Designing an antibody Fv against a biotin/lipoyl-containing protein

The target is a biotin/lipoyl-containing protein from Desulfobacterales, possibly a single domain of it: PKAPSAAPKAAVAAPRPVSAVGTGTVAAPIPGLILKINVAVGDTVTAGQTVAIMEAMKMENNLTCAVSGVVQEIRVQKGSEVATGDVIMIIA

The starting Fv, numbered sequentially along each chain, is: VH: EVKLVESGGGLVKPGGSLKLSCAASGFTLSDHSMSWIRQTPEKRLEWVATIFAQSSNAYYPDSVKGRFTISKDNARNTLYLQMSSLRSGDTALYYCTRRSKIELAIDVWGQGTTVTVSS VL: DVLMTQTPLSLPVSLGDQASISCRSSQSLVDSDGDNWLEWYLQKPGQSPKLLIYKGSNRFSGVPDRFSGSGSGTDFTLKISRVEAEDLGVYYCFQSFHFPKTFGSGTKLEIK

Predicted structure:
């Protein structure tokens, strides 16, 4: 299904385009600490939806998915330390 | 028994290079975030580098960025710190440390290896 | 960088006294779940540091119950209810919530 962007906090990056169902990787954009995983394996998500929250640059940052689909795998948990490019989860 | 053993410290002149090693036993190194932490002669503790679990990606404070490289060899269960462009301010006792998966805190420290940078 | 300020820098005590050590951070260390990402370490003479308290108030395995951690956000306290000889050394607070990870300057607990 075509999905509108999730409604992230106003201070976050520009809205991501609404995209069709597909395979996607949610990766850490900067180094930080994972504070929350908002979804579980098997959940349906829409493009632009916040799927995780991380501490970086002394503030909480929403991690959003770029594609709609079903959460296939989650590789991190609260307390995980991640670097730029580390895979958080896979959506397909 | 979980254990970390550092080696490779020594006396080096300013501008020199040195590679520290940390042999891990009793656990799989790649399952944990690993860090180097140094203790200065004034007894201050300073974080120096972290290599994140399941990746070769690393992070450094500005004081060592571009001069130090943390790395690991999962087959040998060994952590490394390659140091270059050493300065007198890098003189310290260097600890290899493990971040626990439950407490999310430093639960294992090695005994440390001393690096002295002196002309 | 998050500045971690410990007071006092030196704490002379008699055995059996209560001791109290303060750590103040320049940025909040509490997350939205209420977890405080603050640890205490003790370095006994000639030894490596060892974990005492994690997440502000939880004692690590094997740490005697005379050690207690409290506080939230930016102000944290470590208390020792009855100081024993084995408690002497330097105490450090530490945060890894914000990068770069930073330690306090240390508090030396010593016999007066």
């Amino acid at each position: 299904p075509k999905a509108p962007s999730a409604a992230p906090k106003a201070a976050v990056a520009a809205p991501r385009p609404v995209s069709a169902v597909g395979t996607g990787t949610v990766a850490a954009p900067i180094p930080g600490l994972i504070l929350k995983i908002n979804v579980a394996v098997g959940d349906t998500v829409t493009a632009g939806q916040t799927v995780a929250i991380m501490e970086a640059m002394k503030m909480e940052n929403n991690l959003t998915c770029a594609v709609s689909g079903v959460v296939q795998e989650i590789r991190v948990q609260k307390g995980s330390e991640v670097a730029t490019g580390d895979v958080i989860m896979i959506i397909a | 028994e979980v254990k970390l053993v550092e080696s490779g410290g020594g006396l080096v002149k300013p501008g020199g290079s040195l590679k520290l090693s940390c042999a891990a036993s009793g656990f799989t190194l790649s399952d944990h975030s690993m860090s180097w932490i140094r203790q200065t002669p004034e007894k201050r503790l300073e974080w120096v580098a972290t290599i994140f679990a399941q990746s070769s990606n690393a992070y450094y404070p500005d004081s060592v960025k571009g001069r130090f490289t943390i790395s690991k060899d999962n087959a040998r269960n060994t952590l490394y710190l390659q140091m270059s462009s050493l300065r007198s301010g890098d003189t310290a006792l260097y600890y290899c440390t493990r971040r626990s998966k439950i407490e999310l805190a430093i639960d294992v420290w090695g005994q440390g290896t001393t690096v002295t940078v002196s002309s | 960088d998050v500045l971690m300020t410990q007071t006092p820098l030196s704490l002379p005590v008699s055995l059996g006294d209560q001791a109290s050590i303060s750590c103040r951070s320049s940025q909040s260390l509490v997350d939205s779940d209420g977890d405080n990402w603050l640890e205490w370490y003790l370095q006994k003479p000639g030894q490596s540091p060892k974990l005492l308290i994690y997440k502000g108030s939880n004692r690590f395995s094997g740490v005697p119950d005379r050690f207690s951690g409290s506080g939230s956000g930016t102000d944290f306290t470590l208390k020792i209810s009855r100081v024993e000889a084995e408690d002497l050394g330097v105490y450090y607070c530490f945060q890894s919530f914000h990068f770069p990870k930073t330690f306090g300057s240390g508090t030396k607990l010593e016999i007066k």

All structures and outcomes here are computed rather than measured, so read every effect on binding as a prediction.

Problem. In the binder's heavy chain, H:Phe52 rests against the target's Glu81, Val82 and Ala83 (target residues carry no prefix). H:Arg99 forms a salt bridge with Glu81 and a hydrogen bond to the Gly79 backbone. Is H:F52Y/H:R99T a neutral change as far as binding goes?

Solution. No, it is predicted to be very detrimental, and the starting Fv remains our working design. No reliable bound arrangement emerges. Losing the positive charge beside Glu81 is a plausible cause, but we cannot separate the edits.

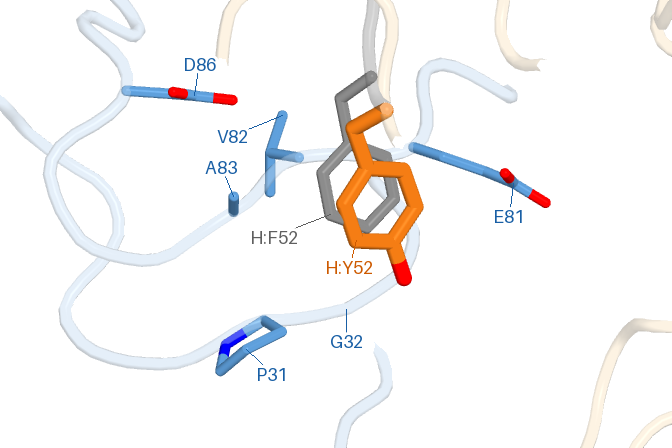
H:F52Y near Glu81, Val82 and Ala83, with the old side chain gray, the new one orange and target residues blue. Here and below, any dashes link polar atoms that lie close in one sampled model; the text counts only contacts that most of the models share.

Problem. In the light chain, L:Asp31 pairs with the charge of Lys78, and L:Phe99 lies against Gly32. Pick the right word for the L:D31E/L:F99N variant's binding: stronger or weaker?

Solution. Weaker, and by a wide predicted margin. The variant cannot be placed confidently on the target. Glutamate preserves the charge, so its extra length or the missing aromatic ring may be responsible.

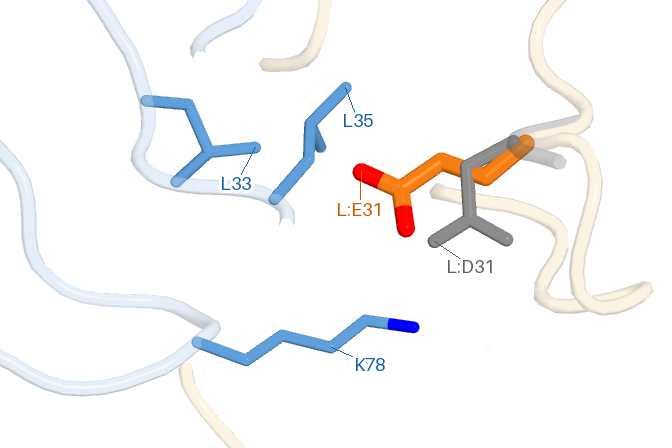
L:D31E overlaid on the working design's pose, beside Leu33, Leu35 and Lys78.

Problem. Take the same residues, L:Asp31 at Lys78 and L:Phe99 at Gly32. How would L:D31M/L:F99W change the interaction with the target?

Solution. It is expected to weaken it greatly. Again the binding geometry is uncertain. Methionine cannot form a salt bridge, and tryptophan may crowd the backbone at Gly32; either could contribute.

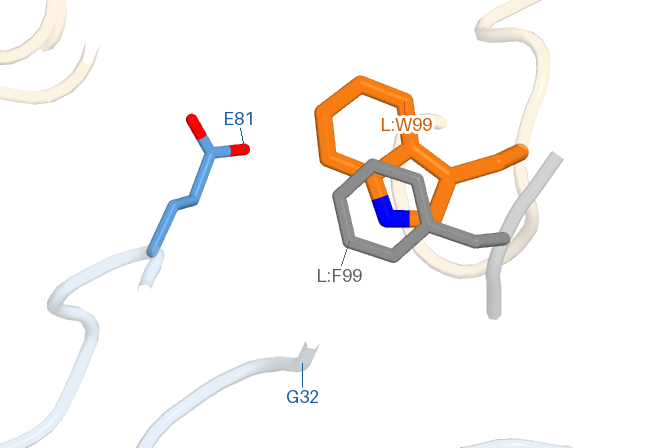
L:F99W with the target's Gly32 and Glu81.

Problem. L:Ser96, in CDR-L3, only grazes Glu81. Would you keep the L:S96P variant or drop it?

Solution. Drop it; predicted binding suffers. The proline brushes Leu33 instead, and such marginal contacts explain little. Its rigid ring may constrain the loop unfavorably.

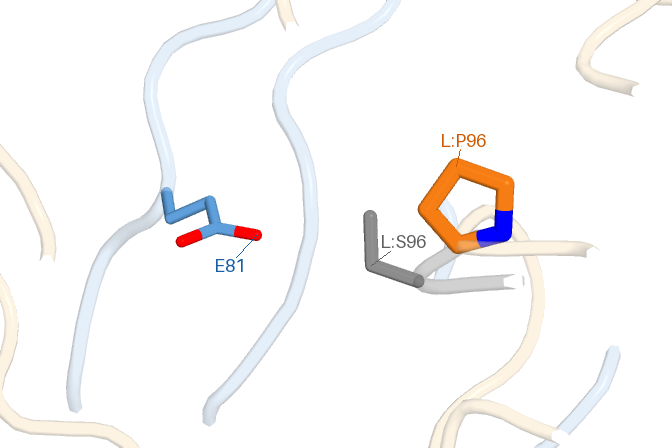
L:S96P with the target's Glu81.

Problem. H:Phe52, in CDR-H2, covers Glu81, Val82 and Ala83, while L:Gln27, in CDR-L1, leans on Lys58. Does H:F52I/L:Q27D improve complementarity at the interface?

Solution. Yes, modelled binding improves greatly, and this becomes the working design. L:Asp27 stays against Lys58 and adds a salt bridge, while H:Ile52 still touches Glu81 and Val82. Elsewhere, H:Tyr59 replaces H:Ser33 in hydrogen bonding to Glu81, L:Trp37 reaches Gly79, H:Asn57 leaves Ala83 and L:Phe99 leaves Gly32. The new charge pair is an attractive explanation, though neither edit is tested alone.

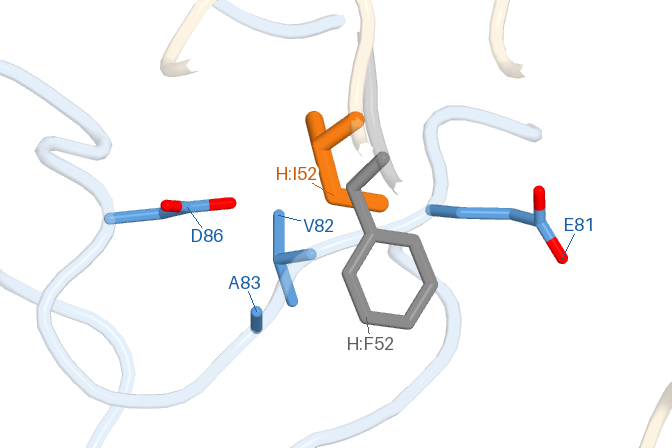
H:F52I beside Glu81, Val82, Ala83 and Asp86.

Problem. In CDR-H2, H:Thr50 scarcely reaches Glu81, while H:Tyr59 hydrogen bonds to it and sits against Pro31. Rate H:T50R/H:Y59K: helps, hurts, or neutral?

Solution. It hurts predicted binding badly. H:Arg50 gains a salt bridge to Glu81, but H:Arg99 loses its own. H:Lys59 hardly meets Pro31, and H:Ser55 and H:Asn57 lose their hydrogen bonds to Asp86. Despite other gains, including a bridge from L:Asp33 to Lys36, the added positive residues seem to disrupt more than they supply.

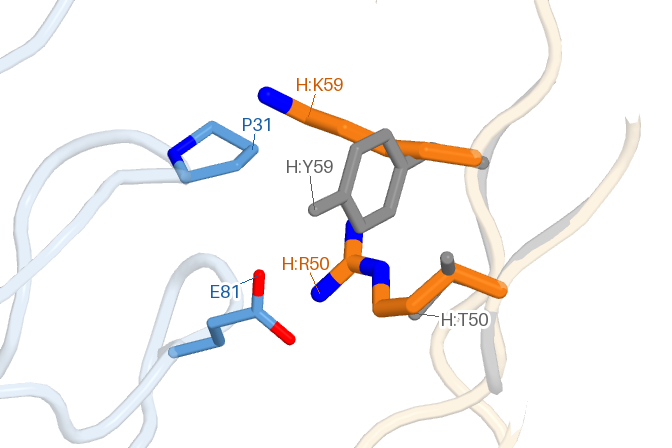
H:T50R/H:Y59K near Pro31 and Glu81, with the old binder laid onto the new pose.

Problem. L:Trp37, in CDR-L1, spans Leu33 and Gly79. Is L:W37F neutral for binding?

Solution. No, it is computed to be detrimental. Phenylalanine retains Leu33 but loses Gly79, although H:Ser33 regains its hydrogen bond to Glu81. The smaller ring probably covers this patch less fully.

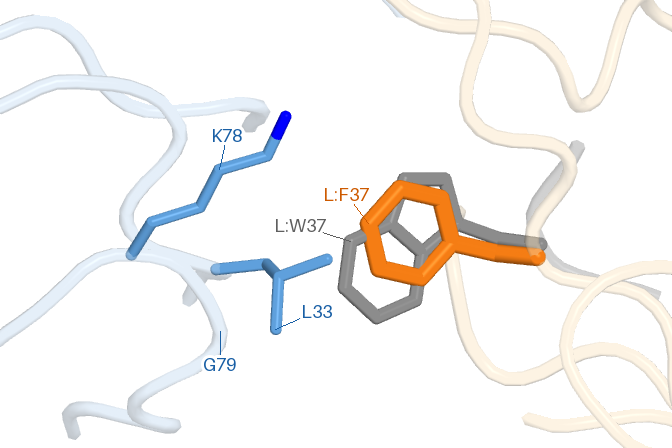
L:W37F beside Leu33, Lys78 and Gly79.

Problem. L:Lys101, in CDR-L3, makes a salt bridge with Glu81. Which word fits the L:K101M variant's binding: stronger or weaker?

Solution. Much weaker, the prediction says, with no dependable pose to inspect. Methionine is roughly the size of lysine but uncharged, which suggests that the positive charge facing Glu81 is what matters.

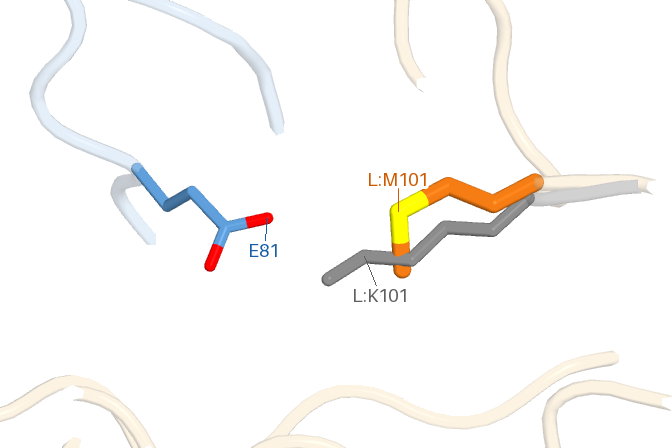
L:K101M overlaid on the working design's pose, next to Glu81.

Problem. Return to L:Trp37 and its contacts with Leu33 and Gly79. How would L:W37M change the interaction?

Solution. It would sharply weaken the modelled interaction, leaving the binder's placement unresolved. With tryptophan ahead of phenylalanine, and methionine suffering the larger loss, this site appears to need a broad, flat ring as well as hydrophobicity.

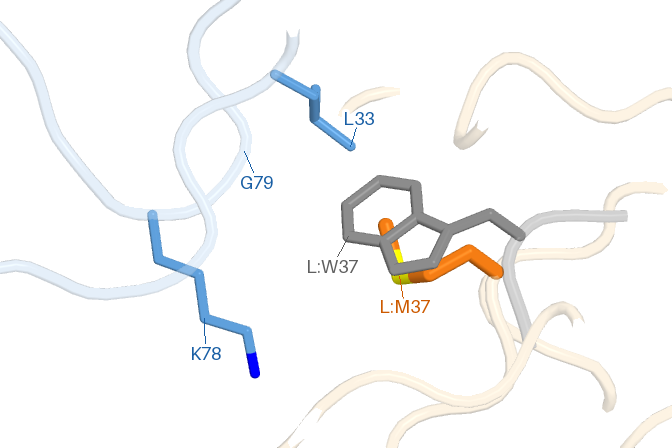
L:W37M beside Leu33, Lys78 and Gly79.

Problem. H:Gln54 sits in CDR-H2 without any lasting target contact. Would you keep H:Q54R or drop it?

Solution. Either way; predicted binding hardly shifts, and the working design retains glutamine. Arginine also finds no steady partner, which probably explains the indifference. The hydrogen bond from H:Ser33 to Glu81 returns without evident benefit.

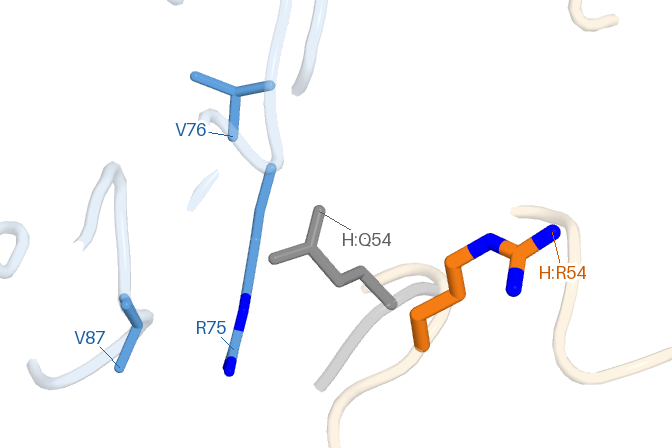
H:Q54R with the target's Arg75, Val76 and Val87.

Problem. L:Asp35 belongs to the acidic cluster in CDR-L1 that forms salt bridges with Lys78. Does L:D35Q improve complementarity with the target?

Solution. No, computed binding worsens. Glutamine offers Lys78 only a hydrogen bond, and L:Phe97 loses contact with Leu35. A neutral amide seems a poor substitute for a carboxylate beside this lysine.

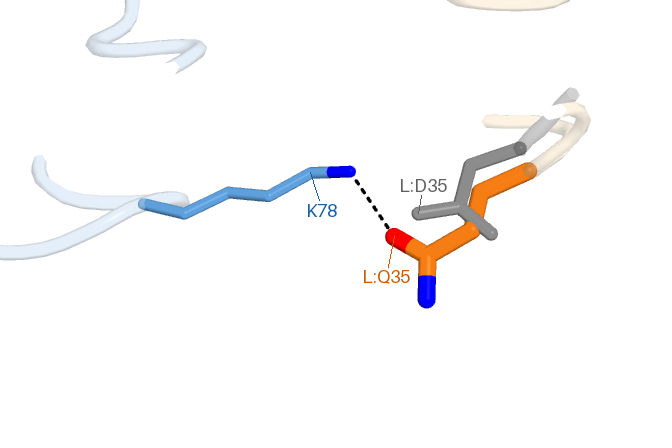
L:D35Q next to the target's Lys78.

Problem. L:His98, in CDR-L3, hydrogen bonds to Glu55 and nestles against both Glu55 and Lys58. Rate L:H98D: helps, hurts, or neutral?

Solution. It hurts, by prediction. Aspartate still touches Lys58 and gains hydrogen bonds to the backbone of Met57 and Lys58, but it brings a negative charge close to Glu55. That repulsion, replacing a hydrogen bond, likely outweighs the gains.

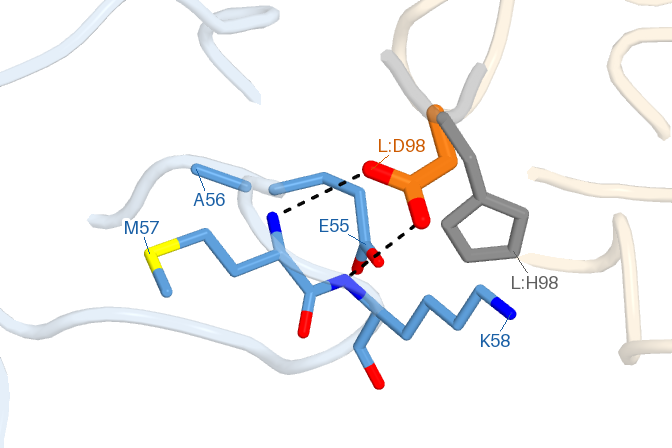
L:H98D among Glu55, Ala56, Met57 and Lys58.

Problem. L:Asp33 forms a salt bridge with Lys78, and L:His98 engages Glu55 and Lys58. Is L:D33G/L:H98S a neutral change?

Solution. No, it is expected to be severely detrimental. Glycine lets go of Lys78, while serine preserves the hydrogen bond to Glu55 without the histidine's packing. Either loss could matter, and a new contact between L:Asp31 and Leu35 apparently cannot compensate.

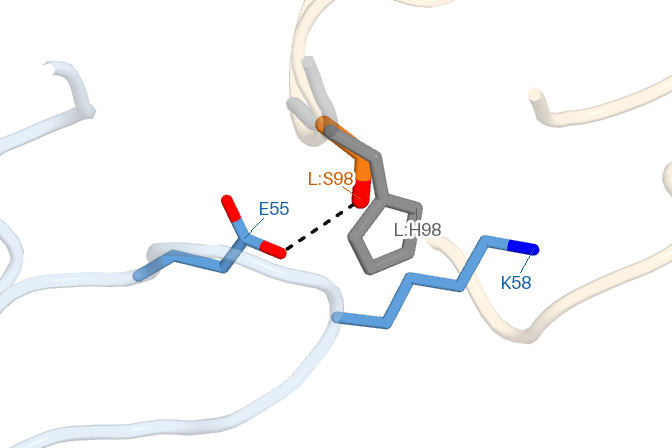
L:H98S beside Glu55 and Lys58.

Problem. In the working design, H:Ser33 of CDR-H1 makes only glancing contact with Glu81. Pick the word for the H:S33N variant's binding: stronger or weaker?

Solution. Neither; the predictions are about equal, and serine stays. Asparagine does hydrogen bond to Glu81, but that carboxylate already has partners, and another may barely repay the cost of displacing water.

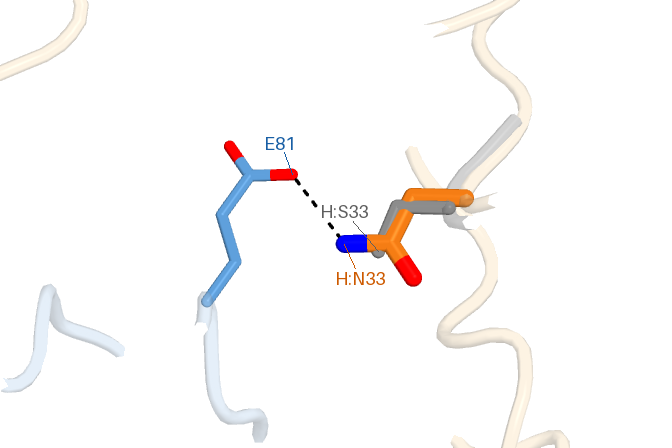
H:S33N next to the target's Glu81.

Problem. H:Tyr59 touches Pro31 and hydrogen bonds to Glu81, while L:Phe97, in CDR-L3, lies across Leu33, Leu35 and Glu55. How would H:Y59F/L:F97D change the interaction?

Solution. It is predicted to weaken it drastically, and no trustworthy pose results. Aspartate would put a charge against the leucines and near acidic Glu55, a likely mismatch, but this trial alone cannot assign blame.

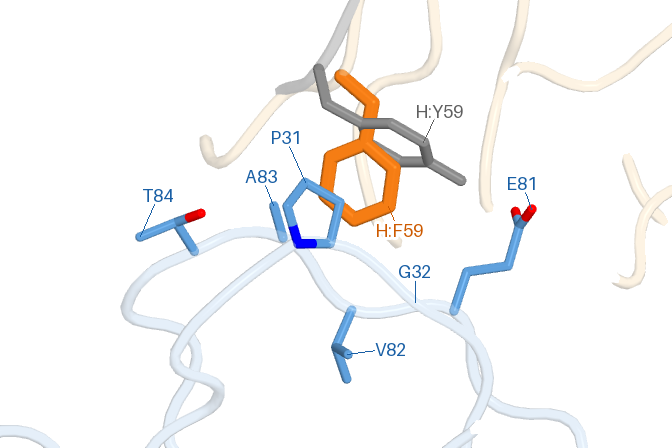
H:Y59F overlaid on the working design's pose, near Pro31, Glu81 and Ala83.

Problem. Now consider H:Y59F alone, which preserves the ring that meets Pro31 and removes the hydroxyl that bonds to Glu81. Would you keep this variant or drop it?

Solution. Keep it; predicted binding improves, and it becomes the working design. H:Phe59 gives up the hydrogen bond but contacts Ala83 as well as Pro31. A nonpolar ring probably suits these neighbors better. This also points to L:F97D as the likely source of harm in the previous trial.

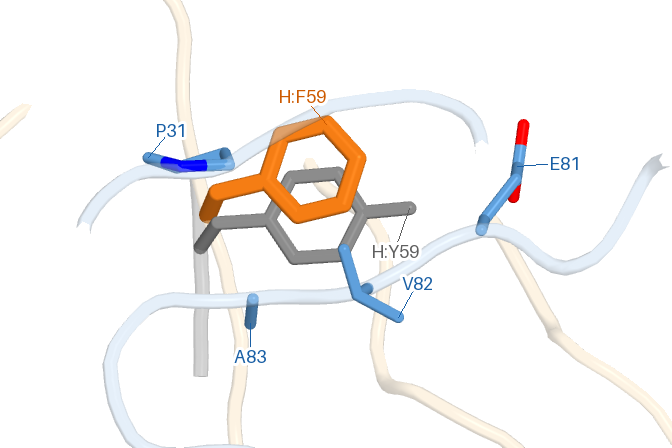
H:Y59F among Pro31, Glu81, Val82 and Ala83.

Problem. L:Asp31 and L:Asp35 both form salt bridges with Lys78. Does L:D31F/L:D35R improve complementarity at the interface?

Solution. No, modelled binding worsens greatly, and the working design stands. Without a credible pose we can only infer the reason: both edits remove a negative partner of Lys78, and arginine may also repel it.

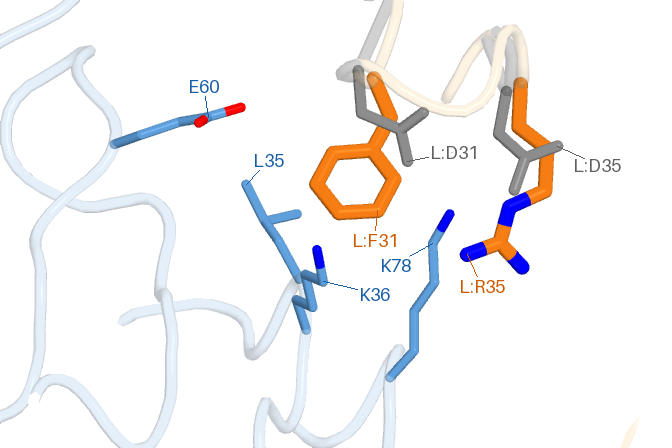
L:D31F/L:D35R overlaid on the working design's pose, near Leu35, Lys36, Glu60 and Lys78.

The best design overall carries H:F52I/H:Y59F/L:Q27D, has a confidently modelled interface and is predicted to bind far better than the start: VH: EVKLVESGGGLVKPGGSLKLSCAASGFTLSDHSMSWIRQTPEKRLEWVATIIAQSSNAFYPDSVKGRFTISKDNARNTLYLQMSSLRSGDTALYYCTRRSKIELAIDVWGQGTTVTVSS VL: DVLMTQTPLSLPVSLGDQASISCRSSDSLVDSDGDNWLEWYLQKPGQSPKLLIYKGSNRFSGVPDRFSGSGSGTDFTLKISRVEAEDLGVYYCFQSFHFPKTFGSGTKLEIK

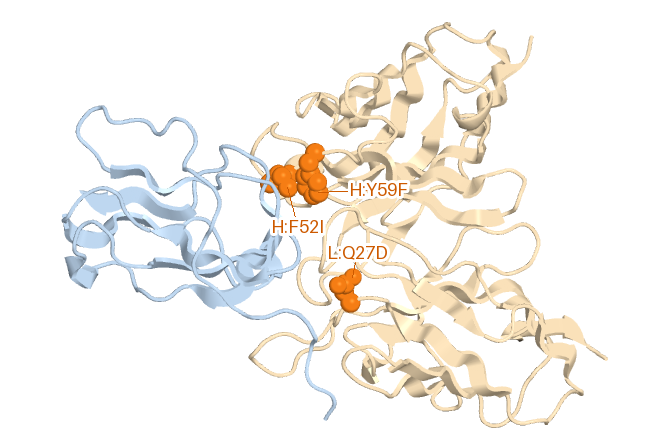
The final complex, with the target pale blue, the binder pale orange and the side chains changed by H:F52I/H:Y59F/L:Q27D as orange spheres.

So what does this target want from a binder? The predictions favor matched charges: L:Asp31, L:Asp33 and L:Asp35 around Lys78, L:Asp27 beside Lys58, and H:Arg99 and L:Lys101 facing Glu81. At Glu55 they favor L:His98, which both packs and hydrogen bonds, while the small polar H:Ser55 and H:Asn57 serve Asp86.

On the nonpolar surfaces, they favor the broad ring of L:Trp37 on Leu33, L:Phe97 across Leu33 and Leu35, and H:Phe59 over Pro31 and Ala83. Hydrophobic H:Ile52 lies along Glu81 to Ala83 in the final model, although its contribution cannot be separated from that of L:Asp27.

The predictions argue against neutralizing or reversing the charges that face Lys78 and Glu81, shrinking L:Trp37, placing an acid near Glu55 or crowding more positive residues around Glu81. Nor do they reward every added hydrogen bond: around Glu81, gaining one can leave computed binding unchanged, and trading one for nonpolar contact can improve it.